# Reading the interface of a YbeY minibinder

The surface covered by this 85-residue minibinder consists of several β-strands, a neighbouring helix and a short loop, with aromatic and charged side chains side by side. It belongs to the endoribonuclease YbeY of Bordetella parapertussis.

Target sequence: MATELSLSVQYGVADARLPRWRLRRWVQYALAGAAGDGHAGLAGAELGLRLVGLAEGRRLNREFRGRDYATNVLTFEYGTGPDGVARGDIVVCVPVLAREAREQRKTLLDHAAHLTVHGTLHALGYDHIKAGEARRMEALETVVLARMGIADPYLAA

Starting binder sequence: MKEKVKLRITELTSDLGEIITGARYENGLSINQIKLYPLQKEAYKKTKEKYKWKAKTYTKEFDTEEEAEKFIEEKIKEIKELLKQ

Here is the predicted structure of the unmutated complex.
Amino acid sequence: MATELSLSVQYGVADARLPRWRLRRWVQYALAGAAGDGHAGLAGAELGLRLVGLAEGRRLNREFRGRDYATNVLTFEYGTGPDGVARGDIVVCVPVLAREAREQRKTLLDHAAHLTVHGTLHALGYDHIKAGEARRMEALETVVLARMGIADPYLAA
Amino acid sequence: MKEKVKLRITELTSDLGEIITGARYENGLSINQIKLYPLQKEAYKKTKEKYKWKAKTYTKEFDTEEEAEKFIEEKIKEIKELLKQ
């Protein structure tokens, strides 16, 4: 059963390698993975995906996580309503993403796909604070990325 | 002509006519929108066994971001008052 997706891609910063269709595809793969993992009951997802620079990323991380630096992904889970639609916002800091990709010797696209899938799962309510939840979420991420031909991000470089 | 500011509205209405509203920018993201949705979730969660709720989503346009942000602030106040009851 396919989850209906309404995705608002917002460019606080632009990057030609991250067009809306590519980001939407990654989110769709994450939704399909979640449906197969026990989220099949969702009627839809309404998600925002905002690409930001260092200043906005730092400001949001400070305000909502109490940390005064830009982090790679921030996710805000808004819950599932009586209509069966999960809602949330995903914020990806493009300069941090690019730096991490270089440091980890990954292509920008592979790393961006991982962060987008990760953020999407978080927006659906997945969590990796507890060890059991972390293994479940990471296993699902790996399966989703493998379906896109992307190597397991949790293996040692 | 300047582009309108658009909010995607999620309006939950109970069978007794109570309304709790969420709002998010279609292009943009504000601190208040992030604060609003947890309040809507809390209000819905506390009452969903007592009332039948329906969801309606639609786009609402504003001439300025200031007007859109004031709308979100009003909805925060409304839900906070509801939660005090």

All structures and outcomes here are computed, so they are plausible predictions that no experiment has checked. Each step mutates the baseline, meaning the best binder so far.

## 1. What does Y25D/I31L/Q33M do?

In the binder's second strand, Y25 makes a backbone hydrogen bond to target Q10. In its first helix, I31 rests against target E63 and F64, and Q33 hydrogen-bonds to target D89.

Predicted affinity falls sharply, and the mutations are dropped. The variant cannot be placed reliably on the target, and no single mutation can be blamed.

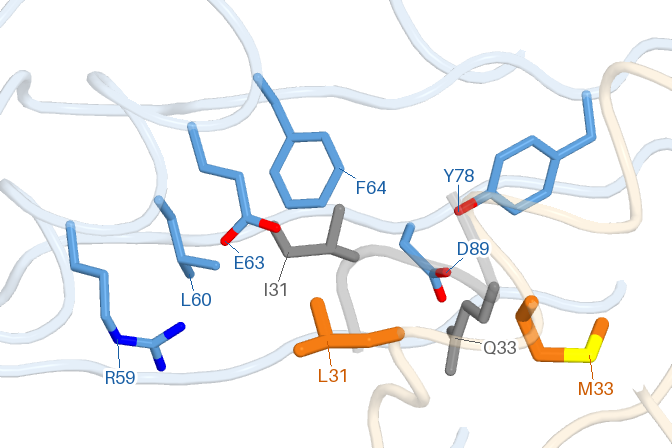
I31L and Q33M near target E63, F64 and D89, with old side chains gray, new ones orange and target residues blue. Only one of the repeated predictions is pictured each time, with dashes for its possible hydrogen bonds; the discussion ignores those that don't recur across predictions.

## 2. How does K35G fare?

Binder K35, in the first helix, only grazes target E63.

The baseline stays, because predicted affinity falls steeply. G35 makes no lasting contact. So faint a lost contact explains little; glycine may instead destabilize the helix.

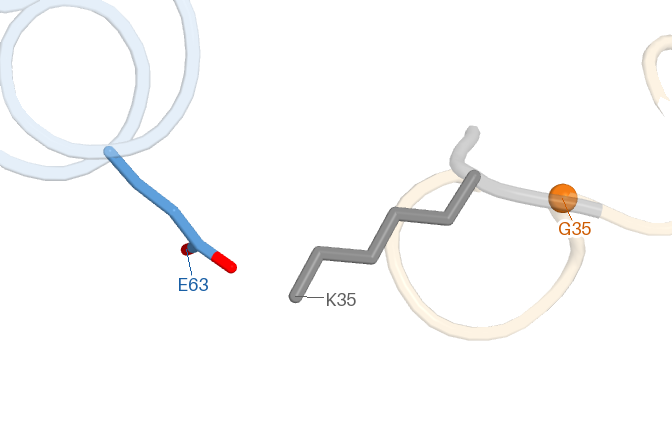
K35G beside target E63.

## 3. What follows from G28L?

The backbone of G28, in a binder loop, hydrogen-bonds to target Q10.

Predicted affinity rises, and G28L joins the baseline. Leucine merely brushes target Q10 and R50, but binder K35 gains a salt bridge to target E63 and contact with F64. The benefit may be indirect, through how the loop seats the adjoining helix.

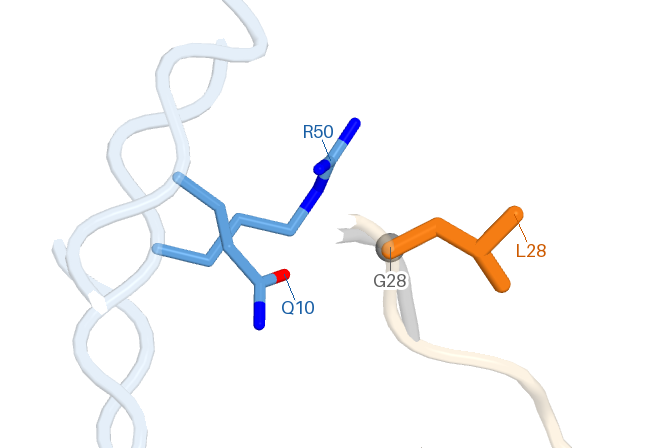
G28L with target Q10 and R50.

## 4. What happens with L28I?

Binder L28 sits lightly against target Q10 and R50.

Predicted affinity holds about level, so leucine stays. Isoleucine makes the same glancing contacts, suggesting that branching matters little here.

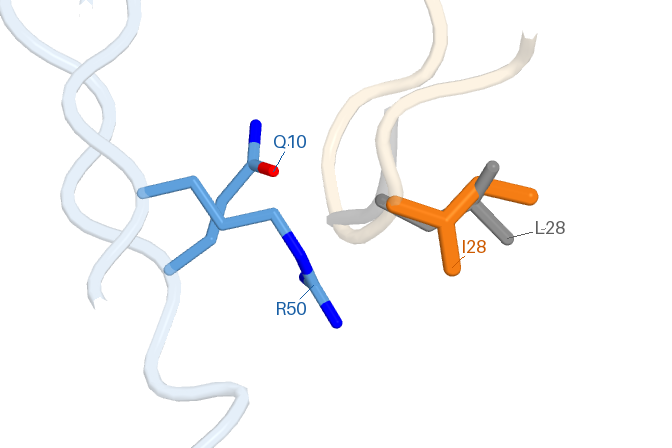
L28I with target Q10 and R50.

## 5. What is the effect of Q33L?

From the binder's first helix, Q33 hydrogen-bonds to target D89.

Predicted affinity falls a long way, and glutamine is kept. L33 finds no stable partner, binder K41 loses target E77 and G79, and binder W53 loses target P82. Leucine's side chain cannot donate a hydrogen bond, and that bond probably helps position the binder.

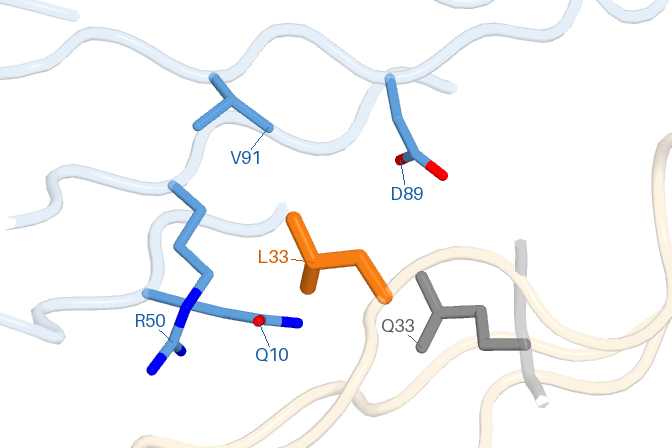
Q33L near target Q10, R50, D89 and V91, with the old binder laid onto the new pose.

## 6. What does R24K do?

R24, in the binder's second strand, hydrogen-bonds to the target backbone at E46 and G88, lies against L47 and forms a salt bridge with D89.

Predicted affinity falls, so arginine remains. Lysine keeps the links to target G88 and D89 but not those to E46 and L47. Charge alone seems insufficient: arginine's broad tip can bridge more partners.

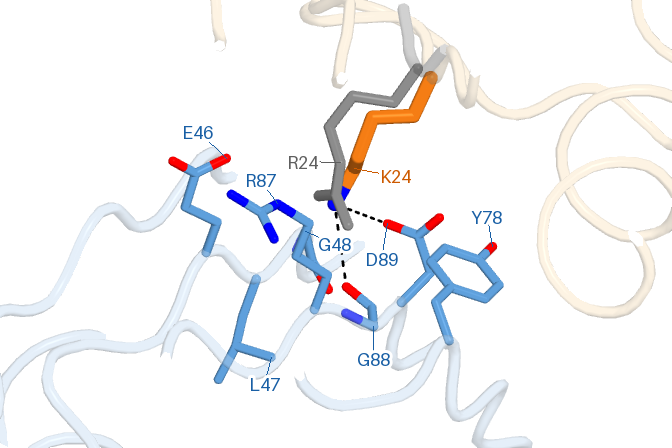
R24K among target E46, L47, G88 and D89.

## 7. How does L29F fare?

Binder loop residue L29 nestles against target R50 and D89.

A large fall in predicted affinity leaves the baseline unchanged. Phenylalanine also reaches target L60 and V91, but binder R24 loses its hydrogen bonds to the target backbone. The bigger ring probably makes room for itself at their expense.

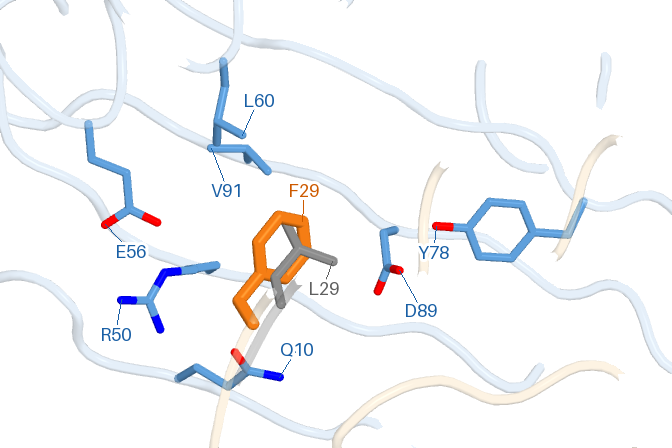
L29F near target R50, L60, D89 and V91.

## 8. What follows from I31D?

I31, in the binder's first helix, leans on E63 and F64 of the target helix.

Predicted affinity rises, and I31D is carried forward. Aspartate still touches target F64 and forms a salt bridge with R59, which likely outweighs repulsion from nearby E63. Binder R8 and R24 also gain packing against target E46.

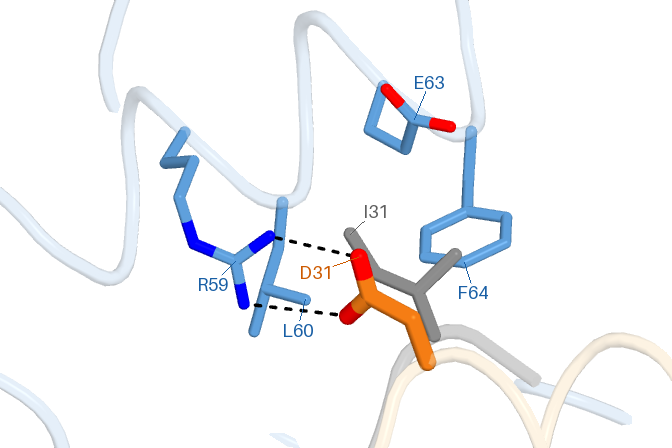
I31D facing target R59, L60, E63 and F64.

## 9. What happens with T57I?

T57, in the binder's third strand, skims target E46, D83 and R87.

There is little change in predicted affinity, and threonine stays. Isoleucine touches the same residues just as lightly, as might be expected at an interface's edge.

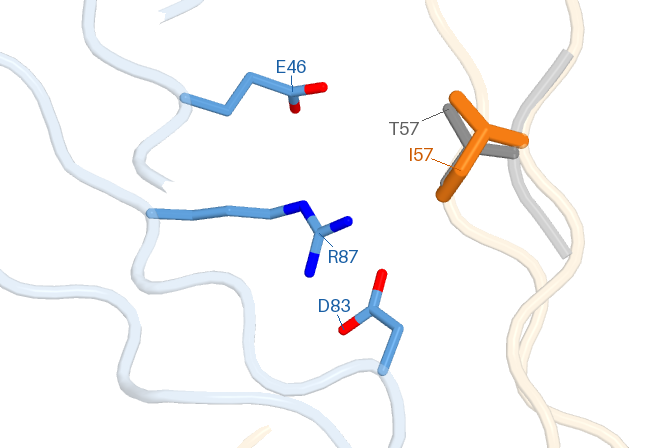
T57I near target E46, D83 and R87.

## 10. What is the effect of L28W?

In the current baseline, binder L28 makes a backbone hydrogen bond to target Q10.

Predicted affinity is essentially unchanged, so the mutation is set aside. Tryptophan keeps that bond and lies against target R50, a contact that apparently brings little net benefit.

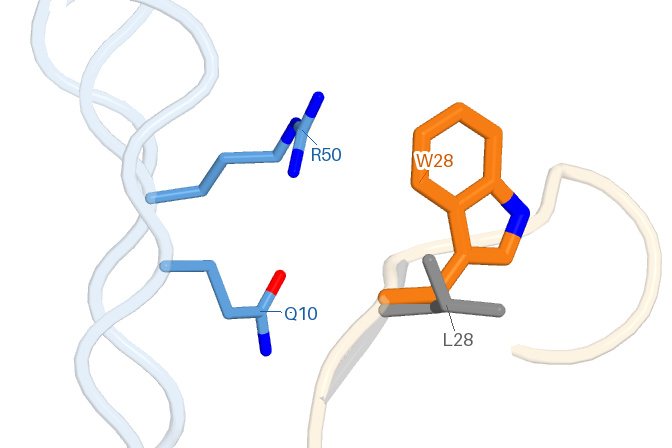
L28W with target Q10 and R50.

## 11. What does K41R do?

K41, in the binder's first helix, forms a salt bridge with target E77 and touches G79.

Lysine is retained, as predicted affinity stays about the same. Arginine preserves these interactions and adds packing against target E77 and Y78. Either positive side chain seems to serve.

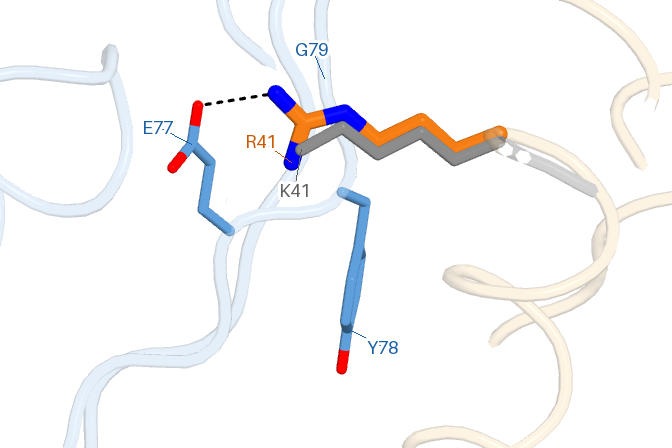
K41R beside target E77, Y78 and G79.

## 12. How does L28G/Y37M/K45E fare?

The backbone of binder L28 bonds to target Q10. In the first helix, binder Y37 rests on target Y78, while binder K45 has no regular partner.

Predicted affinity rises, and all three mutations enter the baseline. G28 grazes target S8 and Q10, M37 still meets target Y78, and E45 remains unengaged. Binder R24 and P38 gain contact with target Y78, although R24 nears the like charge of target R87. Binder R8 and R24 lose packing against target E46, and R8 loses its salt bridge there.

A closer fit around target Y78 may explain the gain, but no mutation can be credited alone. Glycine's return shows that leucine at 28 is dispensable in this combination.

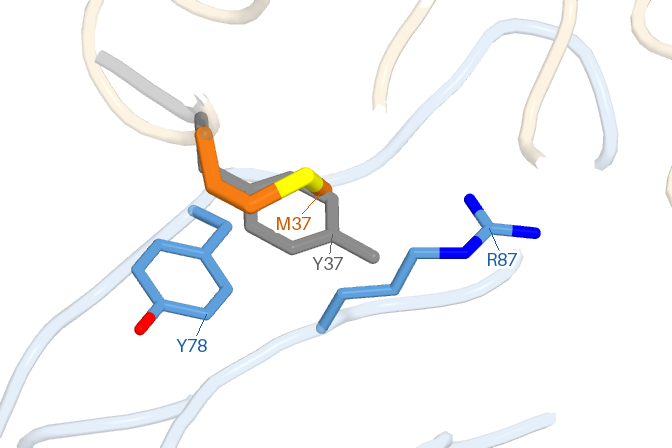
Y37M near target Y78 and R87.

## 13. What follows from N27L?

Binder loop residue N27 hydrogen-bonds to target S8.

Predicted affinity hardly moves, and asparagine stays. Leucine gives up the bond and only brushes target S8, V9 and Q10. The bond may be worth little because water can replace it.

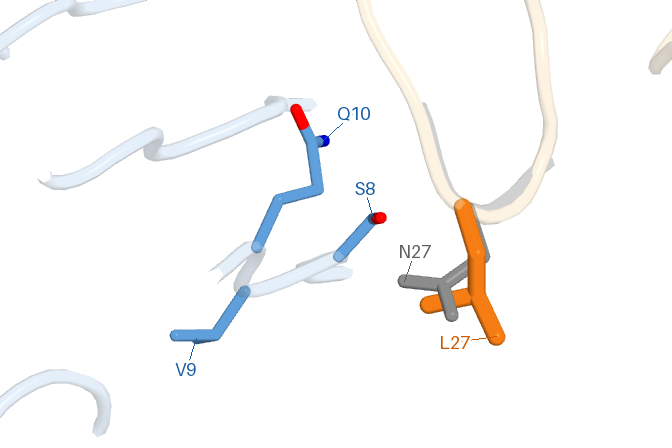
N27L alongside target S8, V9 and Q10.

## 14. What happens with I34A?

I34, in the binder's first helix, sits against target F64 and F76.

Predicted affinity falls heavily, so isoleucine is kept. Alanine still touches both residues, while binder L29 loses target R50 and binder R24 gains a salt bridge to target E46. A lone methyl group probably fills this hydrophobic patch poorly.

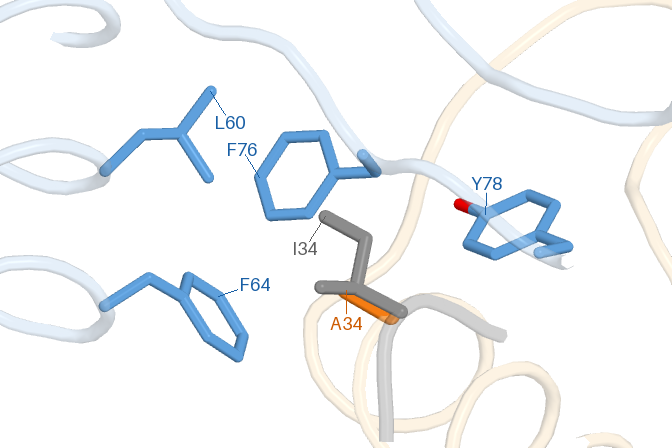
I34A among target L60, F64, F76 and Y78.

## 15. What does Q33L do in this baseline?

Binder Q33 still hydrogen-bonds to target D89, as it did before step 5.

Predicted affinity falls, and the baseline stands. Leucine loses the bond and scarcely reaches target Y78, while binder R24 trades target Y78 for L47 and leaves the vicinity of R87. A loss in both backgrounds suggests that target D89 needs a polar partner here.

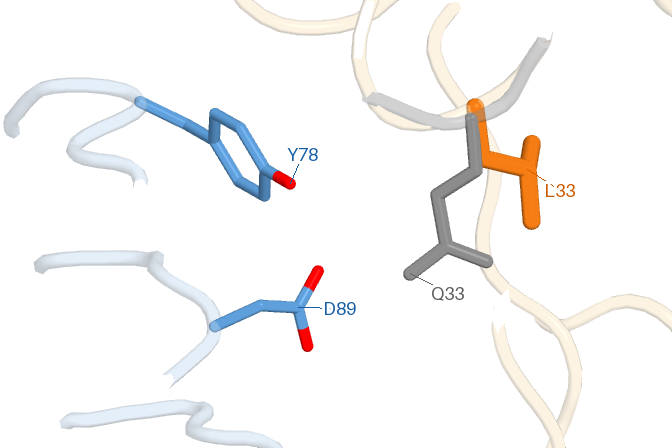
Q33L with target Y78 and D89.

## What this target wants from a binder

The best design comes from step 12. It differs from the start by I31D/Y37M/K45E, with much higher predicted affinity and a confidently modelled interface.

Final binder sequence: MKEKVKLRITELTSDLGEIITGARYENGLSDNQIKLMPLQKEAYEKTKEKYKWKAKTYTKEFDTEEEAEKFIEEKIKEIKELLKQ

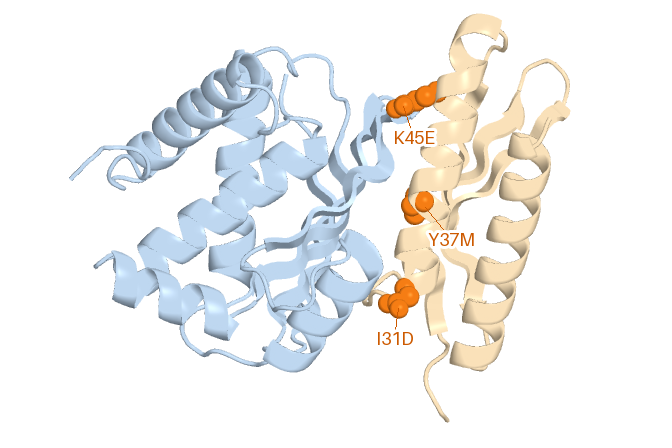
The final complex, with the target pale blue, the binder pale orange and side chains that differ from the start as orange spheres.

The predictions favor polar partners around target D89: arginine at binder position 24, which also bonds to the target backbone, and glutamine at 33. Nearby they favor leucine at binder position 29 and a substantial hydrophobic side chain at 34, such as isoleucine, against target F64 and F76.

Complementary charges also suit this surface, with aspartate at binder position 31 for target R59 and lysine or arginine at 41 for target E77. Binder M37 and P38 cover target Y78, and binder L12, Y44, W53 and A55 surround target P82, though their individual contributions are untested. Binder positions 27, 28 and 57 tolerate some variation.

The predictions argue against glycine at helical position 35, a bulky ring at 29, shrinking 34 to alanine, and giving up the hydrogen bonds of binder R24 or Q33.